# Nanobody substitutions against a bacterial DUF1499 protein

This site on a bacterial DUF1499 domain-containing protein is mostly loops, rich in leucine, phenylalanine and glycine. A binder must cover greasy side chains while leaving nearby backbone groups and an arginine with polar partners or access to water.

Target sequence: MVFAGKRPHNLGVCDGKLAACPNSPNCVSSQSADPVHQIAPLTYTSTPEDAIAALKSIIQSLPRTKIITENPDYLYVEFKSALLGFVDDVEFYLDRNTNVIQVRSASRLGQGDLGVNRQRIETIRARIM

Starting nanobody: QVQLVESGGGLVQPGGSLRLSCAASGFTLHPNYGLFLGWFRQAPGQGLEAVAAILVQGGTIYYADSVKGRFTISRDNSKNTLYLQMNSLRAEDTAVYYCAAVYVRRGDMDNPRAYWGQGTLVTVSS

The two are predicted to dock like this:
Amino acid sequence: MVFAGKRPHNLGVCDGKLAACPNSPNCVSSQSADPVHQIAPLTYTSTPEDAIAALKSIIQSLPRTKIITENPDYLYVEFKSALLGFVDDVEFYLDRNTNVIQVRSASRLGQGDLGVNRQRIETIRARIM
Amino acid sequence: QVQLVESGGGLVQPGGSLRLSCAASGFTLHPNYGLFLGWFRQAPGQGLEAVAAILVQGGTIYYADSVKGRFTISRDNSKNTLYLQMNSLRAEDTAVYYCAAVYVRRGDMDNPRAYWGQGTLVTVSS
């Protein structure tokens, strides 16, 4: 048994938007205007299809990842921490209206995340470039 | 130098209670690291599992789902002691319980550095 928590029910895309971040600072979203939660979306120069495929490949190279939902324009991944077993829910939405990949990375438990959700997205951004 | 010494294990009947103690010293707080003080357990033939932890910075407490509502982790700052109060014990709680200090660098949950006590055996049996 680990500190996994329960998988949330309210994830996914509704009217072109990922779920809002909660008040806690352990969430980042490219669709948030709030400085605490704001992060840049992922950009790409390839076709949208090639971009999402590259993203999936990068995610599969990272430790302790599990793809939960995969659609042509949406990817939901669980990331599990070593030893303590905390789970973060990470979503990627291929937004064809703005030609970016929108992101949300959020911890299930606690208030803080030691900057992990933001660093995760930045690590992925560096690998896509 | 981090030192962790557990005590309080023993034999208890199902439904009973037990309180574990951990004398924890020598840890240093740095701005770039989170420090979790917690309890792990290992049943015979099983892997190690996290039971409960406190993130020292901010005091957030975490429990494994299997122990929520039955176990309480607490810390006495004046004595540098970590406690685990175990109520409503079940046979499946039988394990060696370890006190741990787990350092996690900001932004990197994949490379924890853990310091362990020697362990204390808890047996839940009629």
């Amino acid at each position: 048994m680990v500190f996994a928590g329960k998988r949330p029910h309210n994830l996914g895309v509704c009217d072109g938007k990922l779920a809002a971040c909660p008040n806690s600072p352990n969430c980042v979203s490219s669709q948030s205007a709030d400085p605490v939660h704001q992060i840049a979306p992922l950009t790409y120069t390839s076709t949208p299809e090639d971009a999402i495929a590259a993203l999936k490949s990068i995610i599969q190279s990272l430790p302790r990842t599990k793809i939960i939902t995969e659609n042509p324009d949406y990817l939901y991944v669980e990331f599990k921490s070593a030893l303590l077993g905390f789970v973060d829910d990470v979503e990627f939405y291929l937004d064809r209206n703005t030609n970016v990949i929108q992101v949300r990375s959020a911890s299930r438990l606690g208030q803080g995340d030691l900057g992990v959700n933001r660093q995760r997205i930045e690590t992925i951004r560096a690998r896509i470039m | 130098q981090v030192q962790l010494v557990e005590s309080g294990g023993g034999l208890v009947q199902p439904g009973g209670s037990l309180r574990l103690s951990c004398a924890a010293s020598g840890f240093t707080l740095h701005p770039n690291y989170g420090l979790f003080l917690g309890w792990f357990r290992q049943a015979p033939g099983q892997g190690l599992e996290a039971v409960a932890a406190i993130l020292v910075q901010g005091g957030t407490i975490y429990y494994a789902d299997s122990v929520k509502g039955r176990f309480t982790i607490s810390r006495d700052n004046s004595k540098n002691t970590l406690y685990l109060q175990m109520n409503s014990l079940r046979a499946e709680d039988t394990a060696v319980y370890y006190c741990a200090a787990v350092y996690v660098r900001r932004g990197d949950m994949d490379n924890p550095r853990a310091y362990w006590g020697q362990g204390t055996l808890v047996t839940v049996s009629s």

Every structure and binding effect described here is a computational prediction rather than a measurement. Numbering runs sequentially along each chain, without an antibody numbering scheme. Each mutant is compared with the parent sequence, meaning the best design so far.

1. R106N+P112E changes two residues in CDR3, the nanobody's third binding loop: Arg106 rests against target Leu114, and Pro112 against target Ala82 and Leu83. The pair is predicted to impair binding. No reliable bound arrangement emerges, so neither substitution can be singled out, although a charge beside Leu83 could be costly.

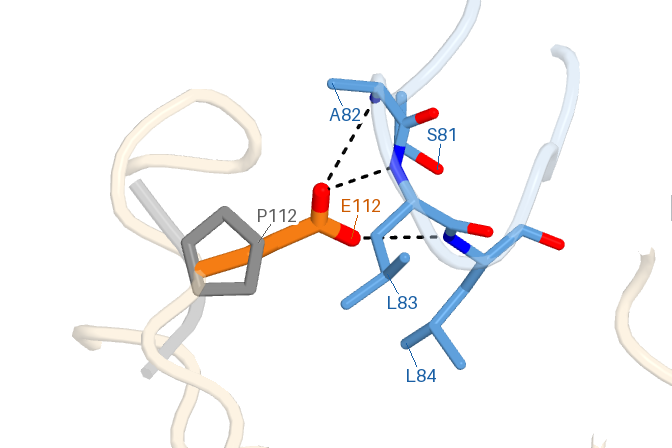
P112E is shown with the old side chain in gray, the new one in orange, and target Ser81, Ala82, Leu83 and Leu84 in blue. Here and below, any dashes link polar atoms that lie close in one sampled model; some don't hold up in repeat predictions, and the text doesn't count them.

2. G107E gives a side chain to CDR3 Gly107, whose backbone hydrogen-bonds to that of target Leu114. The modelled interface deteriorates sharply, and the nanobody cannot be placed with confidence. Glycine probably allows a close approach or a backbone conformation that glutamate cannot match.

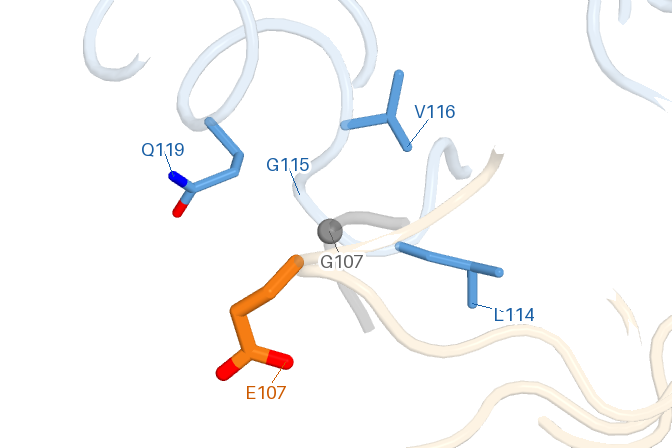
G107E is shown beside target Leu114, Gly115, Val116 and Gln119.

3. R106W puts tryptophan in place of the CDR3 arginine lying against target Leu114. This mutant is predicted to bind worse. Its contacts are uncertain, but a rigid ring may fit less readily than arginine, which can lean on leucine while keeping its charged tip in water.

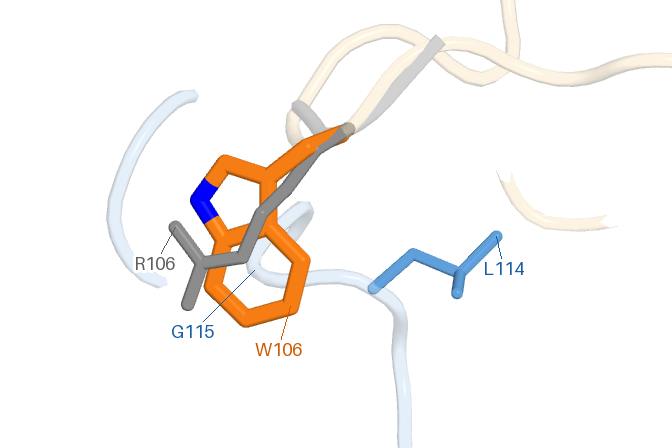
R106W is shown with target Leu114 and Gly115.

4. F36V shrinks CDR1 Phe36, which contacts target Leu84 and Phe86. The substitution is predicted to impair binding severely, leaving no dependable model of the complex. Valine is also hydrophobic, so the likely loss is the ring's reach and broad surface.

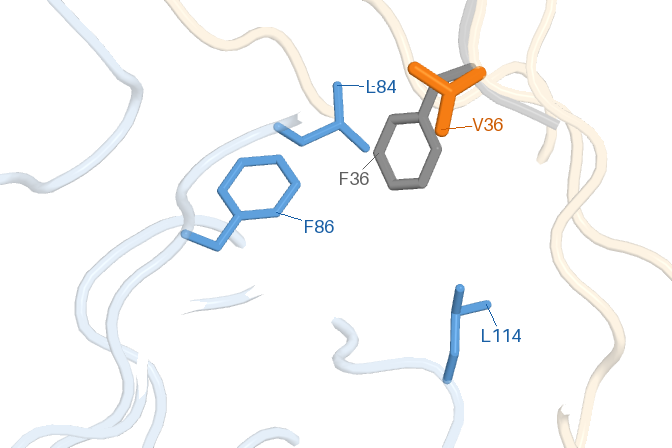
F36V is overlaid on the parent's pose, with target Leu84, Phe86 and Leu114.

5. N32Y replaces CDR1 Asn32, which has no consistent contact with the target. Predicted binding is essentially unchanged, and the substitution is not kept. Binder Phe36 picks up target Leu114, but Tyr32 itself finds no steady partner, which may be why the added ring brings no benefit.

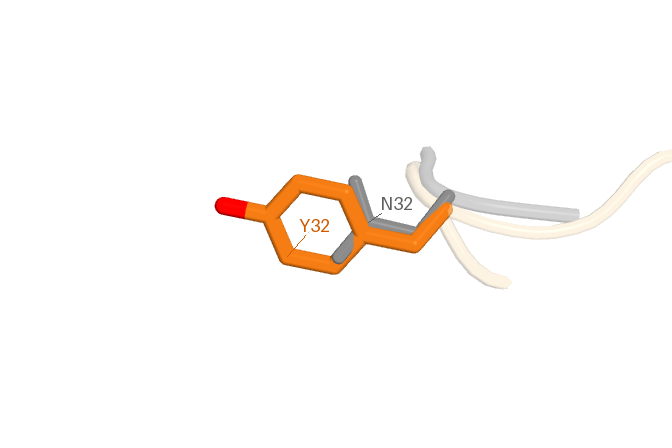
N32Y is shown with no target residue near enough to draw.

6. Y62M+V104L alters CDR2 Tyr62, which spans target Phe3, Phe86, Leu109 and Gly110, and CDR3 Val104, which meets target Leu114. The modelled interface deteriorates, and the binder's position becomes uncertain. Methionine may cover that patch less well than a flat ring, though the larger Leu104 could also contribute.

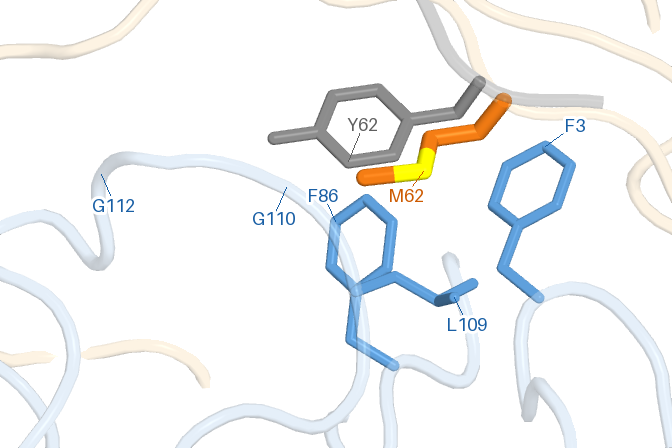
Y62M is shown among target Phe3, Phe86, Leu109 and Gly110.

7. R113E reverses the charge of CDR3 Arg113, a residue without a stable target contact. The mutant is predicted to bind better and becomes the parent sequence. Glu113 makes no steady contact either. Binder Phe36 gains target Leu114, but it also did so with N32Y to no benefit, so the contacts do not explain the result. Longer-range electrostatics or an effect on loop shape is possible.

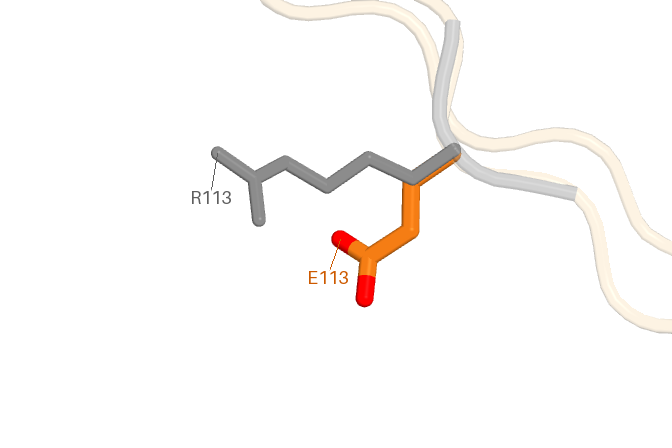
R113E is shown without target residues, none being close by.

8. G34Y+R106Y places tyrosines at CDR1 Gly34, which grazes target Leu114, and CDR3 Arg106, which rests on the same leucine. Much worse binding is predicted, with no trustworthy placement of the nanobody. Two rings may crowd Leu114. R106W also suggests that a ring is unwelcome at binder position 106, but the two effects here cannot be separated.

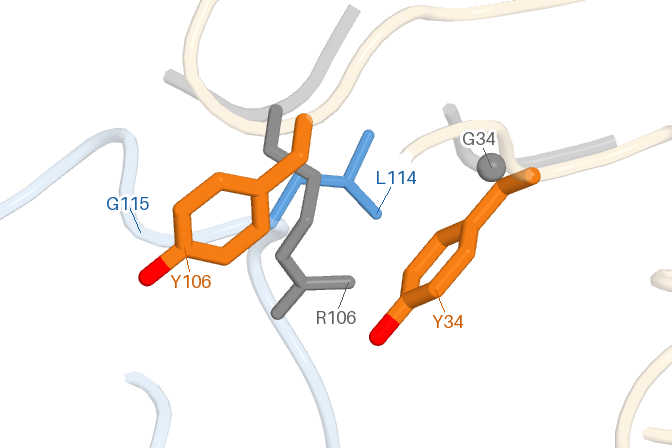
G34Y+R106Y is shown near target Leu114 and Gly115.

9. Y62W enlarges the CDR2 ring that covers target Phe3, Phe86, Leu109 and Gly110. The modelled interface deteriorates greatly, and no new contacts can be assigned. This single substitution suggests that aromatic character is insufficient: the patch probably favors tyrosine's size, shape or hydroxyl group.

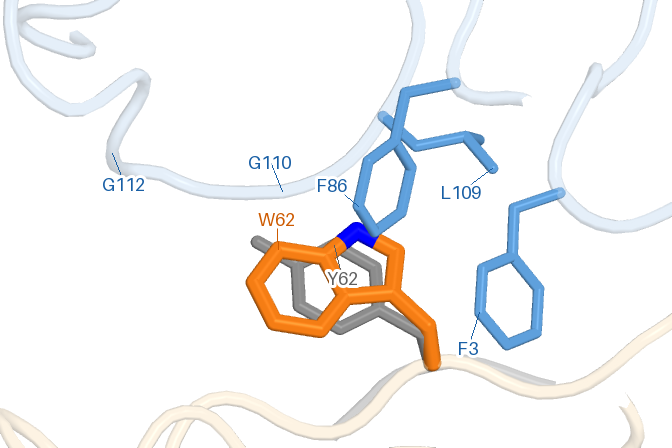
Y62W is shown against target Phe3, Phe86, Leu109 and Gly110.

10. Y62R+G107Y removes both that tyrosine from its hydrophobic patch and the binder glycine bonded to the backbone of target Leu114. Together they are predicted to impair binding severely. The bound geometry is unresolved, but a charge among nonpolar groups and a bulky ring at a close backbone contact are both plausible penalties.

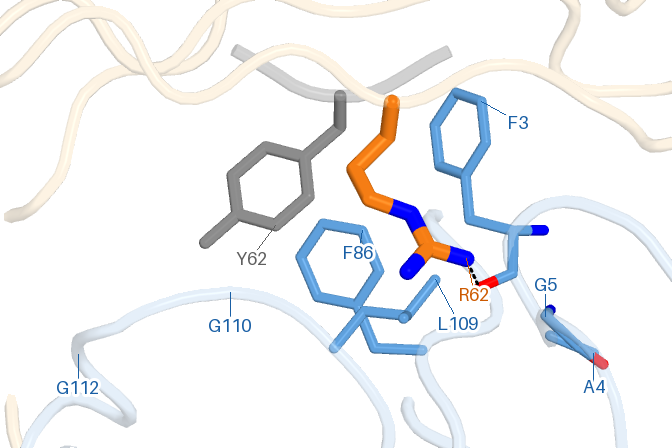
Y62R is shown with target Phe3, Gly5, Phe86, Leu109 and Gly110.

11. Y62L+G107W puts leucine at the CDR2 position facing target Phe3 and Phe86, and tryptophan at the CDR3 position paired with target Leu114. This mutant is predicted to bind far worse and yields no convincing complex. Leucine preserves hydrophobicity but loses the flat face, while tryptophan may obstruct the backbone pairing.

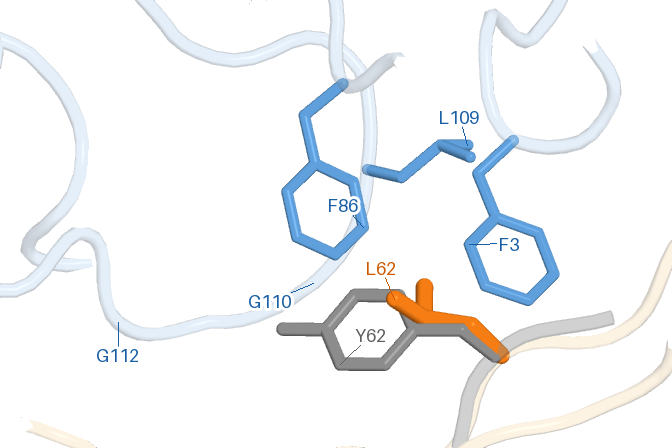
Y62L is shown beside target Phe3, Phe86, Leu109 and Gly110.

12. D110R reverses the charge of CDR3 Asp110, which lies against target Arg64 and forms a salt bridge with it. The modelled interface deteriorates drastically. Although the mutant's contacts cannot be read reliably, trading an attractive ion pair for two neighboring positive charges is the likely cause.

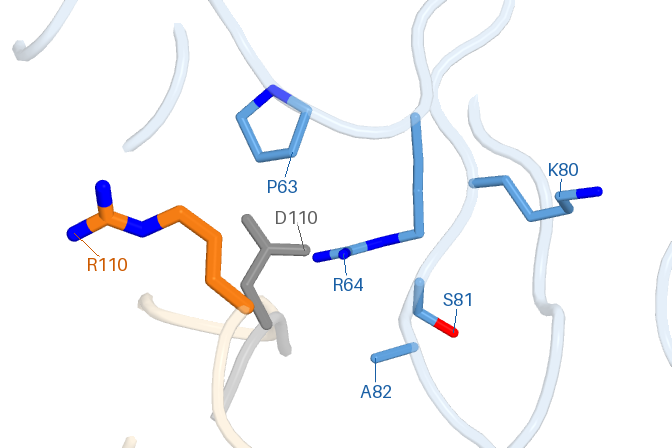
D110R is shown near target Pro63, Arg64, Lys80 and Ala82.

13. Y62L+G107S again puts leucine in place of the binder tyrosine on target Phe3 and Phe86, now with serine replacing the glycine bonded to target Leu114. The combination is predicted to impair binding greatly, and no clear binding mode remains. Even a small side chain may be too much at binder position 107, but Y62L could account for the loss in both mutants that carry it.

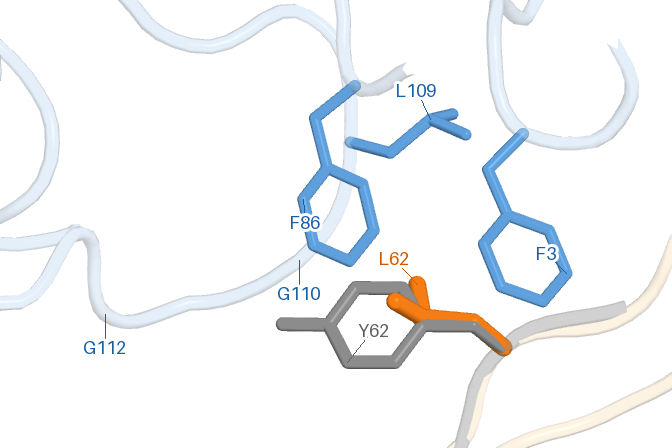
Y62L is shown with target Phe3, Phe86, Leu109, Gly110 and Gly112.

14. T60L changes CDR2 Thr60, which only brushes target Gly110 and Gln111. The mutant is predicted to bind worse, even though Leu60 now sits against Gln111. That added contact does not explain the loss; perhaps leucine shields a polar group from water without offering a hydrogen bond.

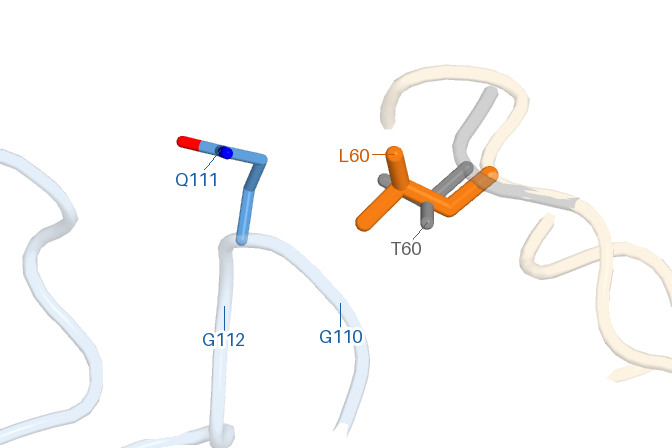
T60L is shown next to target Gly110, Gln111 and Gly112.

15. M109L+P112Y alters two CDR3 residues. Met109 contacts target Ser81, Phe86, Leu114 and Val116 and shares a backbone hydrogen bond with target Ala82, while Pro112 touches target Ala82 and Leu83. The modelled interface improves, and both substitutions join R113E in the parent sequence. Binder Leu109 keeps Ser81, Phe86 and Val116 but loses Leu114 and the hydrogen bond, and Tyr112 rests on Leu83 alone. Binder Asp110 now hydrogen-bonds to the Ala82 backbone while lying less closely against target Arg64, and framework Ala50 reaches target Val2. The loop may settle into a better fit, though neither substitution can be credited separately.

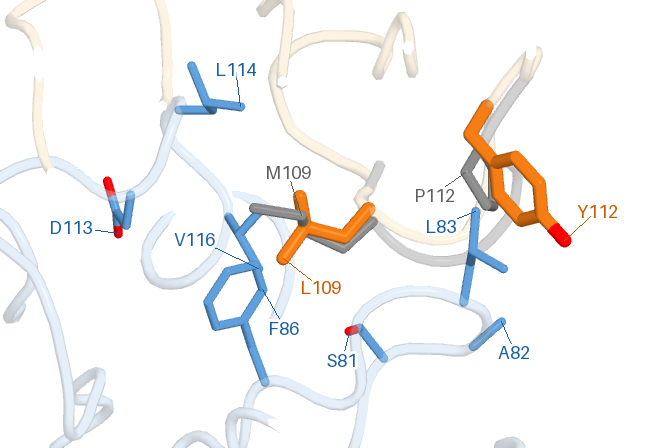
M109L+P112Y is shown with target Ser81, Ala82, Leu83, Phe86, Leu114 and Val116.

16. G58D adds an acidic side chain at CDR2 Gly58, which has no persistent target contact. The substitution is predicted to improve binding and is carried forward. Asp58 only skims target Gly112, too little to explain the gain, so an effect on loop conformation or overall charge remains a guess.

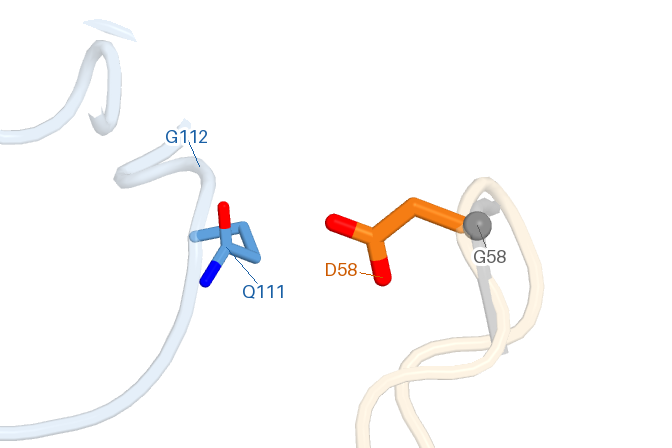
G58D is shown near target Gln111 and Gly112.

The best design overall carries G58D+M109L+P112Y+R113E. It is predicted to bind far better than the starting nanobody, and its interface is modelled with moderate confidence.

Final nanobody: QVQLVESGGGLVQPGGSLRLSCAASGFTLHPNYGLFLGWFRQAPGQGLEAVAAILVQDGTIYYADSVKGRFTISRDNSKNTLYLQMNSLRAEDTAVYYCAAVYVRRGDLDNYEAYWGQGTLVTVSS

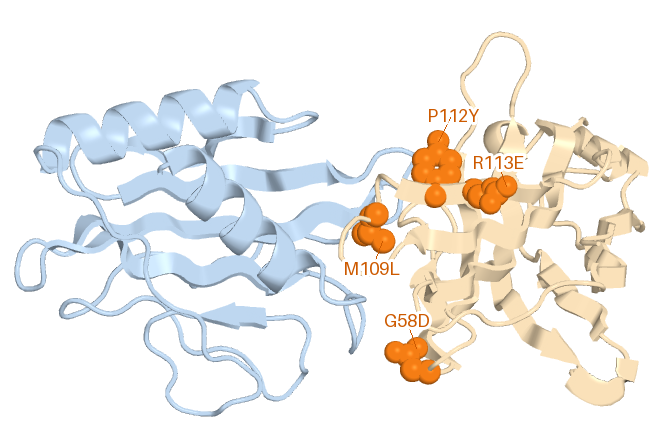
The final complex is shown with the target in pale blue, the binder in pale orange, and side chains that differ from the start as orange spheres.

The predictions favor a binder that covers the target's hydrophobic residues with closely fitted side chains. Binder Phe36 lies over target Leu84, Phe86 and Leu114, and binder Tyr62 over target Phe3, Phe86, Leu109 and Gly110. Binder Phe40, Val102 and Trp116 surround target Leu83, and binder Ala50 and Ala53 meet target Phe3, although these five positions are untested.

In CDR3, the models favor glycine at 107 for backbone pairing with target Leu114, with Val104 and the flexible Arg106 alongside, and an acidic residue at 110 opposite target Arg64. They favor binder Leu109 and Tyr112 as a pair, and acidic residues at binder positions 58 and 113 for reasons the contacts leave open. They argue against shrinking Phe36, replacing Tyr62, adding a side chain at Gly107, putting a large ring at 106 or leucine at 60, and making position 110 positive.